# Side-chain swaps in an antibody Fv against GTP cyclohydrolase I

The starting design was a 233-residue antibody Fv, modelled against GTP cyclohydrolase I from Lactobacillaceae (the sequence may be just one domain). Every structure and outcome here is a computational prediction, and none was checked in the lab.

Target sequence: MFQAGYGRYATYGVIAVLPGEIIDSIWHIIDRNLQGVVPLQNMLNFNLGEKEGKLTITFTEADNAAIKITFDLPYSWNEEFPKEVLAYDDGRSQTILLPSEAS

Starting design: VH: EVQLVESGGGLVQPGGSLRLSCATSGFTSGFYFESWVRQPPGKALEWLGFIRVNKDGGTTEYSASVKGRFSISRDNSQSILYLQMNTLRAEDSATYYCARTEGIEGDMEYWGQGTSVTVSS VL: DIVMTQSPSSLAVSAGEKVTMSCKSSQSLSRESLDQNFLAWYQQKPGQSPKLLIYWGSIRASGVPDRFTGSGSGTDFTLTINGVQAEDLAVYYCKQIYGRHTFGGGTKLELK

A model of the two together, with the target as the first chain:
């Protein structure tokens, strides 16, 4: 799942609440830090948090609660950031979306 | 079949207020955007704002040109989108459209026929 | 707000010809990590409501004929009509969706 070379998208809901650099960072995390390191399923969870005023992103998967990997990012925390975003791979395209958009 | 029908347009004096309605039917998605777009006679389209609706409620966004004067709301039980326009000016004279984006992919796929608003003394 | 500039403001062509029209944005509508561009194209025929033609820069909306193609990236976008037909007489608008939505000024297509 999440092989590079497939179409990659972000929903308008994500674009409205996240700077583009943070969206880029989620894809870089998937490609450079997760792929080949952990088995990736079709739905990935990314929890956004704060550490010392800076953004953190914590990766989890629903089917394996033991996998929890936190990445420190150089961007300032903003209280208006969503607490969670999802990445979904339907086998043809890969999309970053908000939990409220996953119905 | 899906439909959007605007109503409530008419003649109003400068400084007045008007509420437009958009009746929506035939849609099944639990997540969507409903937008207002206007077009003055012979001029370009102008996006005014939307309401983003999901299972947890709705949030609004507005263009800079109408923020603070116009408000968008929705009656979910009747499936009616509203545009409340206050402090109207001559430059608000236009055809007003409602439009809908279904789900998370696409843009404004569904449009009403429009309702005309004229602001003059 | 992101300013959208369309050119030409109008053009006239014969049926069957290839038409291109330009839309330029004041900021990039692309992200390096994404395959979408945050831009849509609309057609508005005389006396009618607008119709979505293209979304995410290049994806045809349902029912839109193959002769319509959206292309470009960054700040420069093009709508191409390959083999213009009589029913294509309309004004064409681009719209960005990266920030607060803004339309371009439109390009009017006339036949003859």
């Amino acid at each position: 799942m999440f092989q590079a070379g497939y179409g990659r998208y972000a929903t308008y809901g994500v674009i409205a609440v996240l700077p583009g650099e943070i969206i880029d960072s989620i894809w870089h995390i998937i490609d450079r830090n997760l792929q080949g390191v952990v088995p990736l399923q079709n739905m990935l969870n990314f929890n956004l948090g704060e550490k010392e005023g800076k953004l953190t992103i914590t990766f989890t998967e629903a089917d394996n609660a033991a996998i929890k990997i936190t990445f420190d990012l150089p961007y300032s925390w903003n209280e208006e950031f969503p607490k969670e975003v999802l990445a979904y791979d339907d086998g043809r395209s890969q999309t970053i979306l908000l939990p409220s958009e996953a119905s | 079949e899906v439909q959007l029908v605007e109503s409530g347009g008419g003649l109003v004096q400068p400084g007045g207020s008007l509420r437009l309605s958009c009746a929506t039917s035939g849609f099944t998605s639990g997540f969507y955007f409903e937008s207002w777009v206007r077009q003055p006679p012979g001029k370009a389209l102008e996006w005014l704002g939307f309401i983003r609706v999901n299972k947890d409620g709705g949030t609004t966004e507005y263009s800079a040109s109408v923020k603070g004067r116009f408000s968008i709301s929705r009656d979910n039980s009747q499936s009616i989108l509203y545009l409340q326009m206050n402090t109207l000016r001559a430059e608000d004279s236009a055809t007003y459209y409602c439009a809908r984006t279904e789900g998370i992919e696409g843009d404004m796929e569904y449009w009403g026929q429009g309702t005309s608003v004229t602001v003059s003394s | 707000d992101i300013v959208m500039t369309q050119s030409p403001s109008s053009l006239a062509v014969s049926a069957g010809e290839k038409v291109t029209m330009s839309c330029k944005s004041s900021q990039s509508l692309s992200r390096e990590s994404l395959d979408q561009n945050f831009l849509a194209w609309y057609q508005q025929k005389p006396g009618q409501s607008p119709k979505l033609l293209i979304y995410w820069g290049s994806i045809r909306a349902s029912g839109v004929p193959d002769r319509f193609t959206g292309s470009g990236s960054g700040t420069d976008f093009t709508l191409t009509i390959n083999g213009v037909q009589a029913e294509d007489l309309a004004v064409y608008y681009c719209k960005q969706i990266y920030g607060r939505h803004t339309f371009g000024g439109g390009t009017k297509l006339e036949l003859k």

Numbering runs sequentially along each chain, without a standard antibody scheme.

In the starting model, CDR-L1 lay across a target strand (R8 to A10) and the helical surface beside it. Light-chain R31 and S33 met target D24, L34 nestled against the target's Y9, A10, I23 and W27, D35 and Q36 hydrogen-bonded to the strand's backbone, and F38 rested on target I15. Heavy-chain F33 and F50 gathered around target Y12 with light-chain H101. Heavy-chain I104 touched target T11, while heavy-chain N54 and F31 reached target S100 and E101.

Each design was built on the best one so far, the incumbent, and compared with it.

## 1. Light-chain Q36Y

Light-chain Q36Y ranked far lower than the starting design. The glutamine had leaned on target Y9 and hydrogen-bonded to the backbone of target A10. With tyrosine, the complex could not be placed reliably. A rigid ring probably cannot deliver its polar group where the flexible amide did.

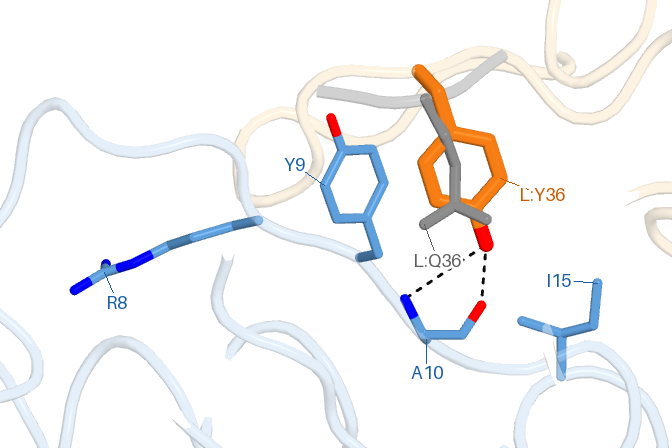
Light-chain Q36Y near target R8, Y9, A10 and I15, with the old side chain gray, the new one orange and target residues blue. The close-ups each come from a single predicted structure, whose polar contacts are dashed; the text follows the consensus of the predictions, so the two can differ.

## 2. Light-chain R31F

The light-chain R31F swap was predicted to impair binding severely. Arginine had lain against target G20 and formed a salt bridge with target D24. The phenylalanine model was too uncertain to read contacts from, so this design alone could not separate the loss of charge from a poorly fitting ring.

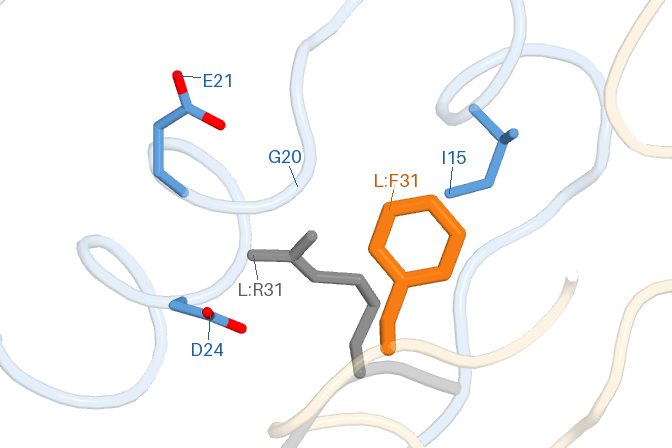
Light-chain R31F with target I15, G20, E21 and D24.

## 3. Light-chain Q36V

With light-chain Q36V, the design scored far below the incumbent, and no dependable binding pose emerged. Valine is short and has no side-chain group that could bond to the backbone of target A10. Since both a larger and a smaller residue had fared badly, glutamine's reach and polar tip seemed more relevant than bulk alone.

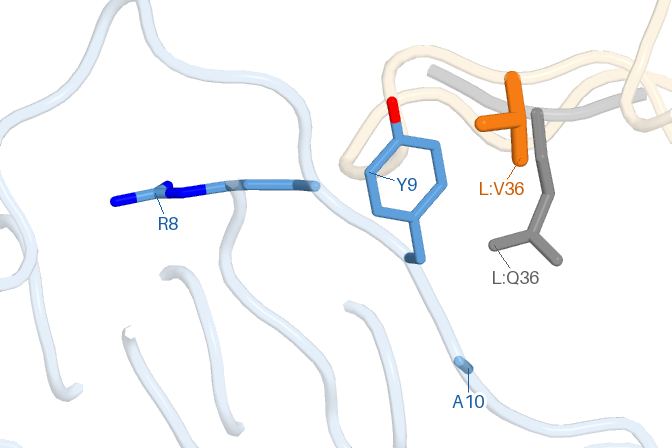
Light-chain Q36V beside target R8, Y9 and A10.

## 4. Light-chain D35G and F38Y

Pairing light-chain D35G with F38Y ranked far lower. The aspartate had bonded to the backbone of target R8 through both its main chain and its side chain, and the phenylalanine had covered target I15. No trustworthy pose remained. Glycine may have loosened the loop, or the added hydroxyl may have suited a nonpolar contact poorly, but neither swap was tested alone.

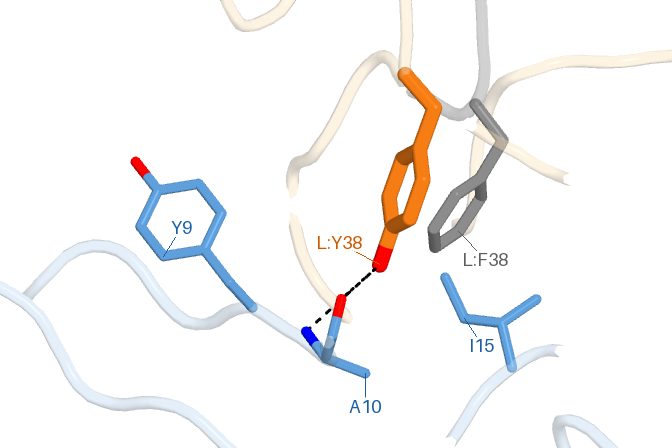
Light-chain F38Y with target Y9, A10 and I15.

## 5. Light-chain H101Q

Light-chain H101Q was predicted to improve binding. Histidine had simply rested against target Y12, whereas glutamine hydrogen-bonded to it. A flexible amide is a natural partner for tyrosine, and that bond plausibly explained the gain. Elsewhere, heavy-chain F31 picked up target S100 and light-chain Y98 let go of target I15. This design became the incumbent.

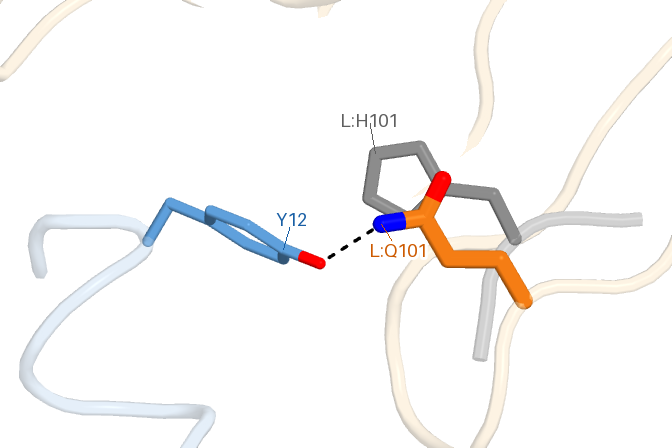
Light-chain H101Q next to target Y12.

## 6. Heavy-chain E105T

The heavy-chain E105T design scored above the incumbent and replaced it. The glutamate in CDR-H3 had made no lasting target contact, and threonine only grazed target Y12. However, neighbouring heavy-chain I104 gained a main-chain hydrogen bond with that tyrosine's backbone. The benefit was probably indirect, with a compact, neutral residue helping the loop settle against the target.

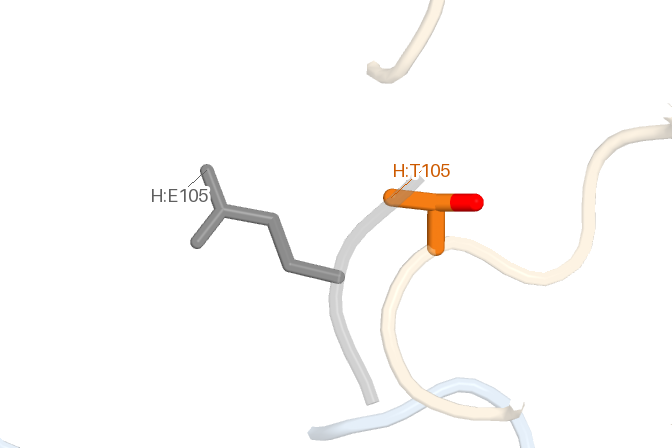
Heavy-chain E105T, with no target residue near enough to draw.

## 7. Light-chain L34I

Swapping light-chain L34 for isoleucine (L34I) ranked far lower. Leucine had fitted among the target's Y9, A10, I23 and W27, a nonpolar patch spanning strand and helix. The isoleucine design had no convincing pose. These side chains are isomers, but isoleucine branches nearer the backbone, which suggests that the site needed a particular shape as well as hydrophobicity.

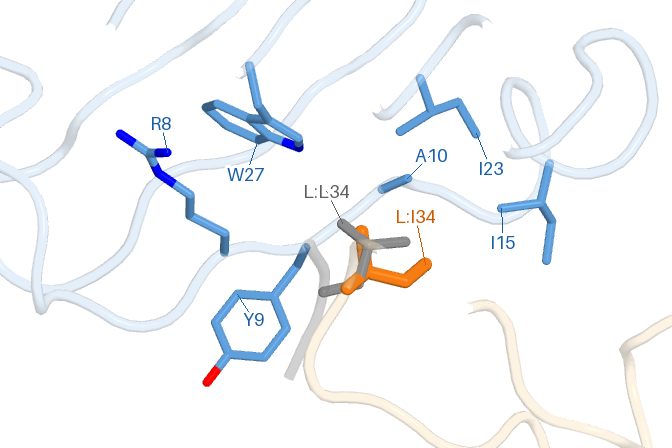
Light-chain L34I among target Y9, A10, I15, I23 and W27.

## 8. Heavy-chain E102D and G103P

Together, heavy-chain E102D and G103P ranked higher, and both were carried forward. Neither original residue had held a steady target contact. The new aspartate only brushed target Y12, but the main chain at the proline hydrogen-bonded with the backbone of target Y12 and G13. Proline may have held CDR-H3 in a suitable shape, although the two swaps' contributions could not be separated.

CDR-H2 also engaged differently. Heavy-chain R52 bonded to the backbone of target A16, and heavy-chain K55 and D56 met target S100, the latter through a hydrogen bond. Meanwhile, heavy-chain F31 lost target S100 and E101, and heavy-chain F33 lost a contact with target G13.

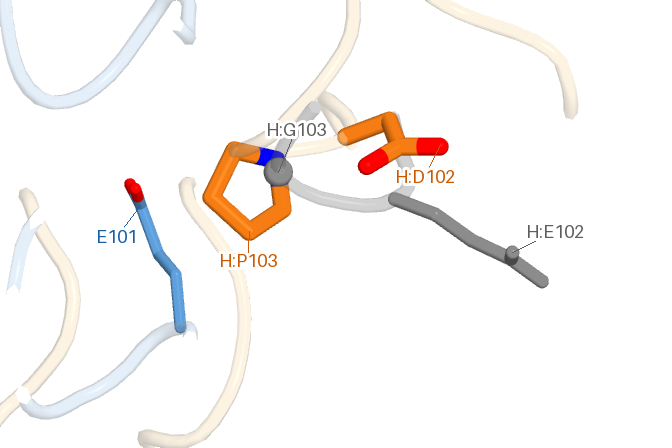
Heavy-chain G103P and E102D with target E101.

## 9. Light-chain D35W and Q36L

The combination of light-chain D35W and Q36L scored far below the incumbent. Tryptophan spread over the target's G5, Y6, G7 and Y9 and kept the main-chain bond to target R8, while leucine still touched target Y9. Gone were the side-chain hydrogen bonds to the backbone of target R8 and A10. Extra nonpolar contact apparently could not replace them, though either swap might have been responsible.

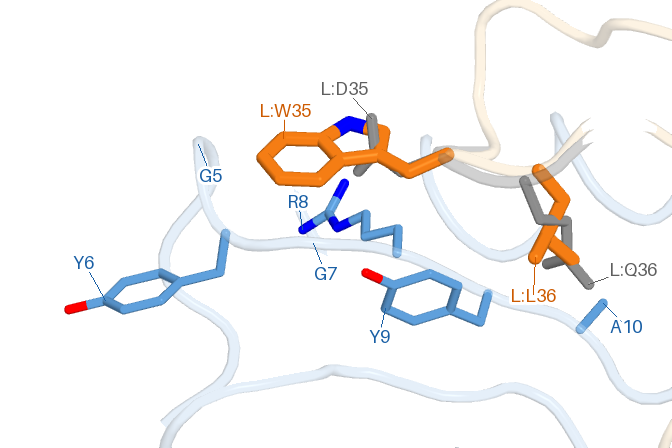
Light-chain D35W and Q36L along target G5 to A10.

## 10. Light-chain D35T

Light-chain D35T ranked about level with the incumbent, which stayed in place. Like aspartate, threonine bonded to the backbone of target R8 through both main chain and side chain, and it lay against target Y9. A small hydrogen-bonding group therefore seemed sufficient here, with no need for a negative charge.

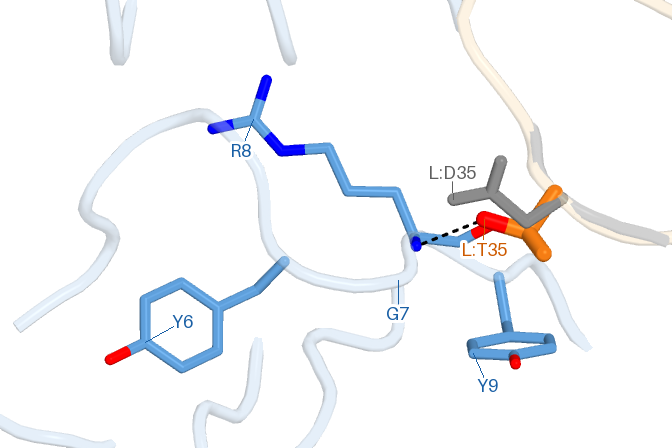
Light-chain D35T beside target Y6, G7, R8 and Y9.

## 11. Heavy-chain T105K

Heavy-chain T105K was predicted to impair binding. Lysine skimmed target Y12 just as threonine had, but heavy-chain K55 and D56 lost their hold on target S100, and D56 moved away from the like-charged target E101. With threonine ahead of both glutamate and lysine, this position appeared to prefer a compact, neutral residue, perhaps through its effect on the surrounding loops.

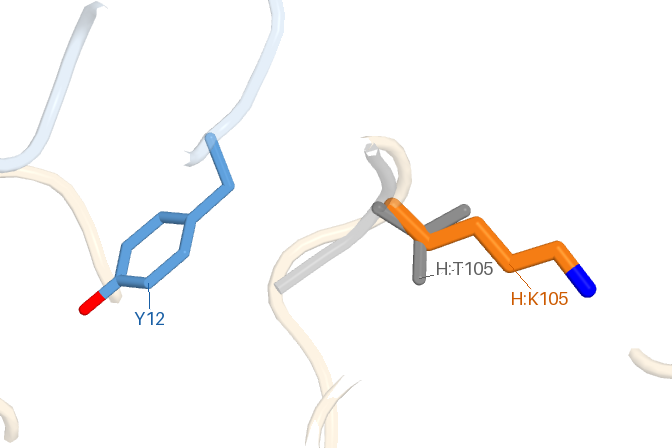
Heavy-chain T105K near target Y12.

## 12. Heavy-chain D56N and I104L

The design carrying heavy-chain D56N and I104L ranked lower. Asparagine removed the close approach of two negative charges at target E101, but it also gave up aspartate's hydrogen bond to target S100. Leucine kept the contact with target T11 and the backbone bond to target Y12, yet no longer touched target E101. Either loss could have outweighed the relief of repulsion.

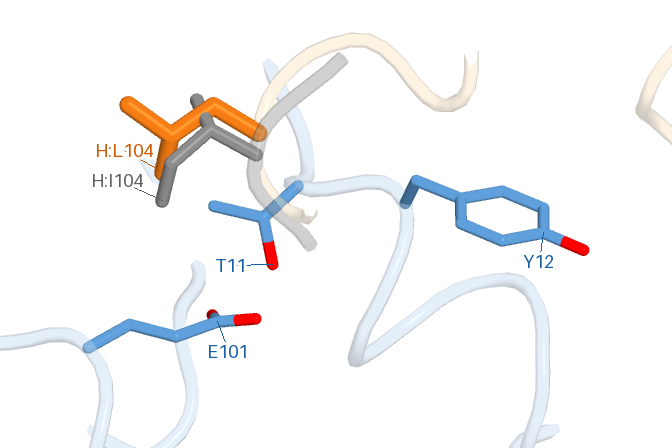
Heavy-chain I104L with target T11, Y12 and E101.

## 13. Heavy-chain P103R

Heavy-chain P103R left predicted binding essentially unchanged and was not kept. Arginine preserved the backbone bonds to target Y12 and G13 and added contact with target E101, though no salt bridge. Proline was thus not required for this arrangement, and the position seemed to contribute mainly through its backbone.

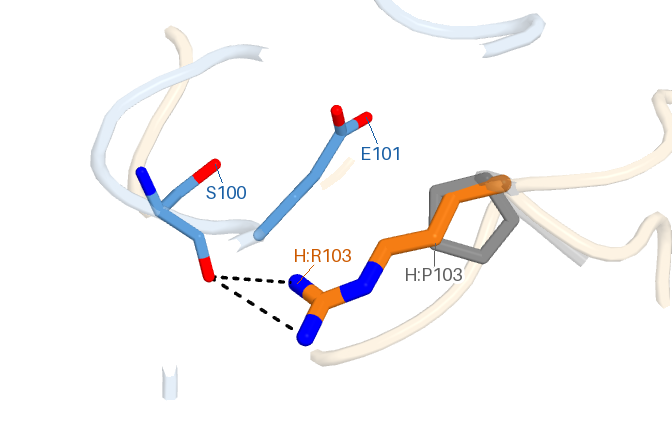
Heavy-chain P103R near target S100 and E101.

## 14. Light-chain D35S and F38M

With light-chain D35S and F38M, the design scored about the same as the incumbent, so neither swap was adopted. Serine reproduced aspartate's bonds to target R8 and its contact with target Y9, much as threonine had. Methionine took over the contact with target I15, suggesting that a nonpolar side chain could serve without being aromatic. Elsewhere, heavy-chain E61 came near the like-charged target E80.

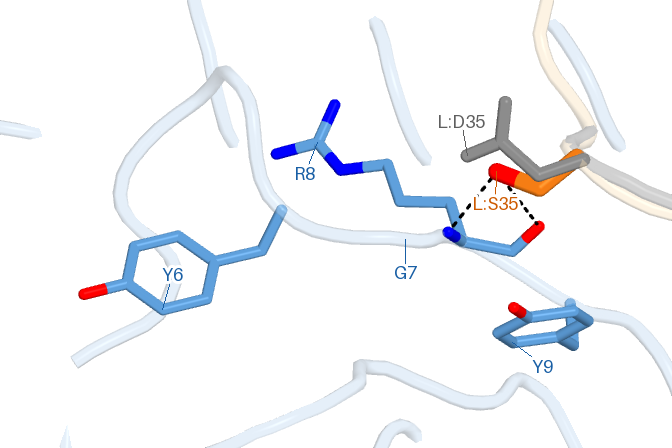
Light-chain D35S alongside target Y6, G7, R8 and Y9.

## 15. Light-chain R31I

Light-chain R31I ranked on a par with the incumbent and did not displace it. Isoleucine still lay against target G20 but lost arginine's hydrogen bond to that residue's backbone and the salt bridge with target D24. Light-chain S33 gained a backbone bond to that aspartate, perhaps compensating, while light-chain E32 brought a like charge near it.

The salt bridge was evidently dispensable in this background. That points to ring shape as the likelier problem with R31F, although that swap was made on the starting design.

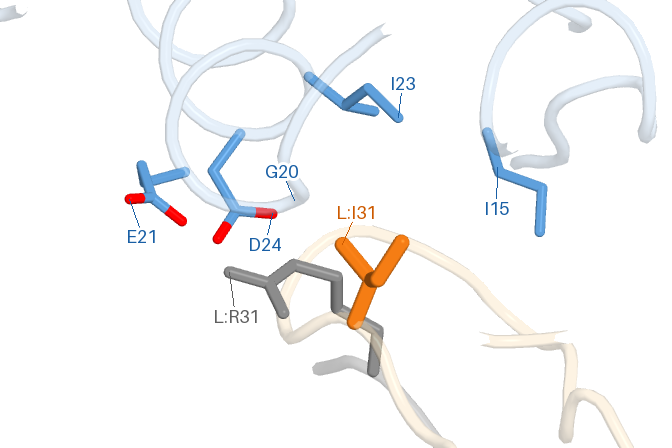
Light-chain R31I with target G20, E21, I23 and D24.

## 16. Heavy-chain G106F

A large drop in predicted binding followed heavy-chain G106F. Glycine had hardly touched target Y12, whereas phenylalanine pressed against target T11 and Y12. Further contacts appeared, between heavy-chain F33 and target G13, heavy-chain P103 and target E101, and light-chain D35 and target G7. However, heavy-chain K55 and D56 lost target S100. The ring may have shifted the Fv into a poorer fit despite the added contact.

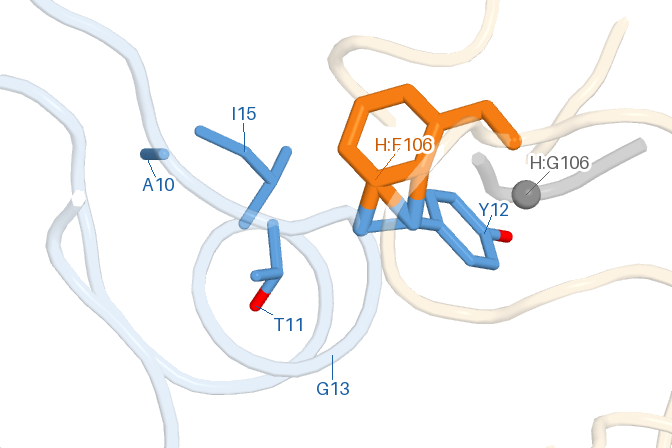
Heavy-chain G106F with target A10, T11, Y12, G13 and I15.

## 17. Heavy-chain G106K

Heavy-chain G106K scored far below the incumbent. Lysine found no consistent target partner, and heavy-chain I104 lost its backbone bond to target Y12. Two chemically different replacements had now done badly, suggesting that CDR-H3 relied on glycine's small size or conformational freedom.

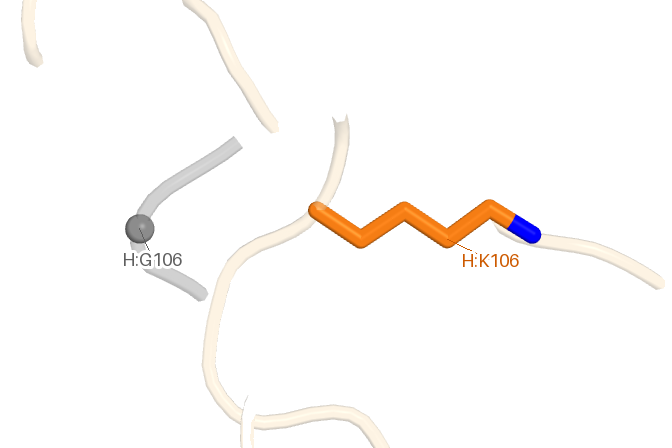
Heavy-chain G106K, with the old binder overlaid on the new pose and no target residue close enough to draw.

## 18. Heavy-chain I104S

The heavy-chain I104S swap ranked far lower. Isoleucine had contacted target T11 and E101 while its backbone bonded to target Y12. Serine kept none of this, and a new contact between heavy-chain P103 and target E101 did not make up for it. The nonpolar side chain had probably anchored the loop so that its backbone could pair with the target.

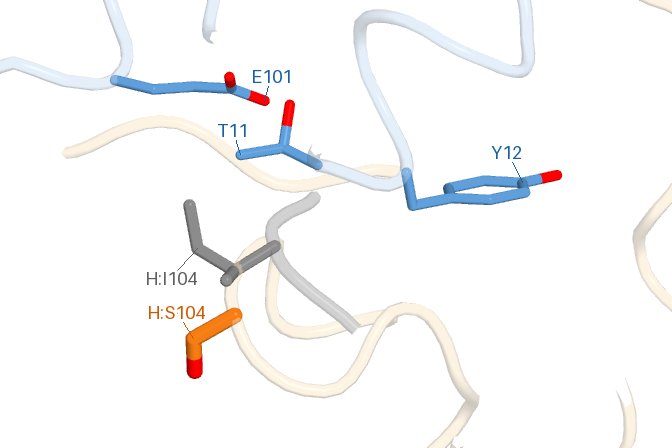
Heavy-chain I104S with target T11, Y12 and E101.

## The overall best and what the target wants

The best was design 8, which combined light-chain H101Q with heavy-chain E102D, G103P and E105T. It ranked far higher than the start, and its interface was modelled with confidence.

Final design: VH: EVQLVESGGGLVQPGGSLRLSCATSGFTSGFYFESWVRQPPGKALEWLGFIRVNKDGGTTEYSASVKGRFSISRDNSQSILYLQMNTLRAEDSATYYCARTDPITGDMEYWGQGTSVTVSS VL: DIVMTQSPSSLAVSAGEKVTMSCKSSQSLSRESLDQNFLAWYQQKPGQSPKLLIYWGSIRASGVPDRFTGSGSGTDFTLTINGVQAEDLAVYYCKQIYGRQTFGGGTKLELK

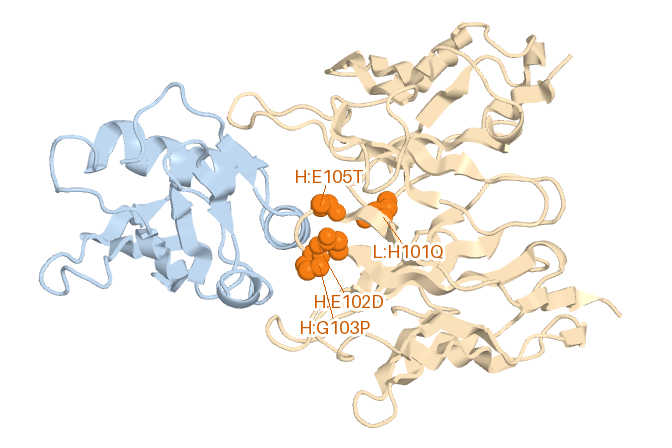
The whole final complex, with the target pale blue, the binder pale orange and side chains that differ from the start as orange spheres.

Along the target's R8 to A10 strand and adjoining helix, the predictions favor a closely fitted CDR-L1. That means light-chain L34 in the nonpolar patch, Q36 reaching the strand's backbone, and a small hydrogen-bonding residue (aspartate, threonine or serine) at 35. Light-chain 38 accepted phenylalanine or methionine against target I15, and 31 accepted arginine or isoleucine at target G20.

Around target T11 to G13, they favor a hydrogen-bonding glutamine at light-chain 101 and a CDR-H3 that can pair backbone to backbone, with heavy-chain F33 and F50 flanking target Y12. The preferred loop had aspartate at heavy-chain 102 together with proline or arginine at 103, then isoleucine at 104, threonine at 105 and glycine at 106. Several lower-ranked designs lost the CDR-H2 hold on target S100, so that contact looks worth preserving.

The predictions argue against a ring at light-chain 31, even an isomeric swap at 34, and replacing the amide at 36. In the heavy chain, they disfavor long charged residues at 105, a small polar one at 104 and bulk at 106. Across these designs, well-placed hydrogen bonds to the target's backbone appeared to count for more than extra contact surface.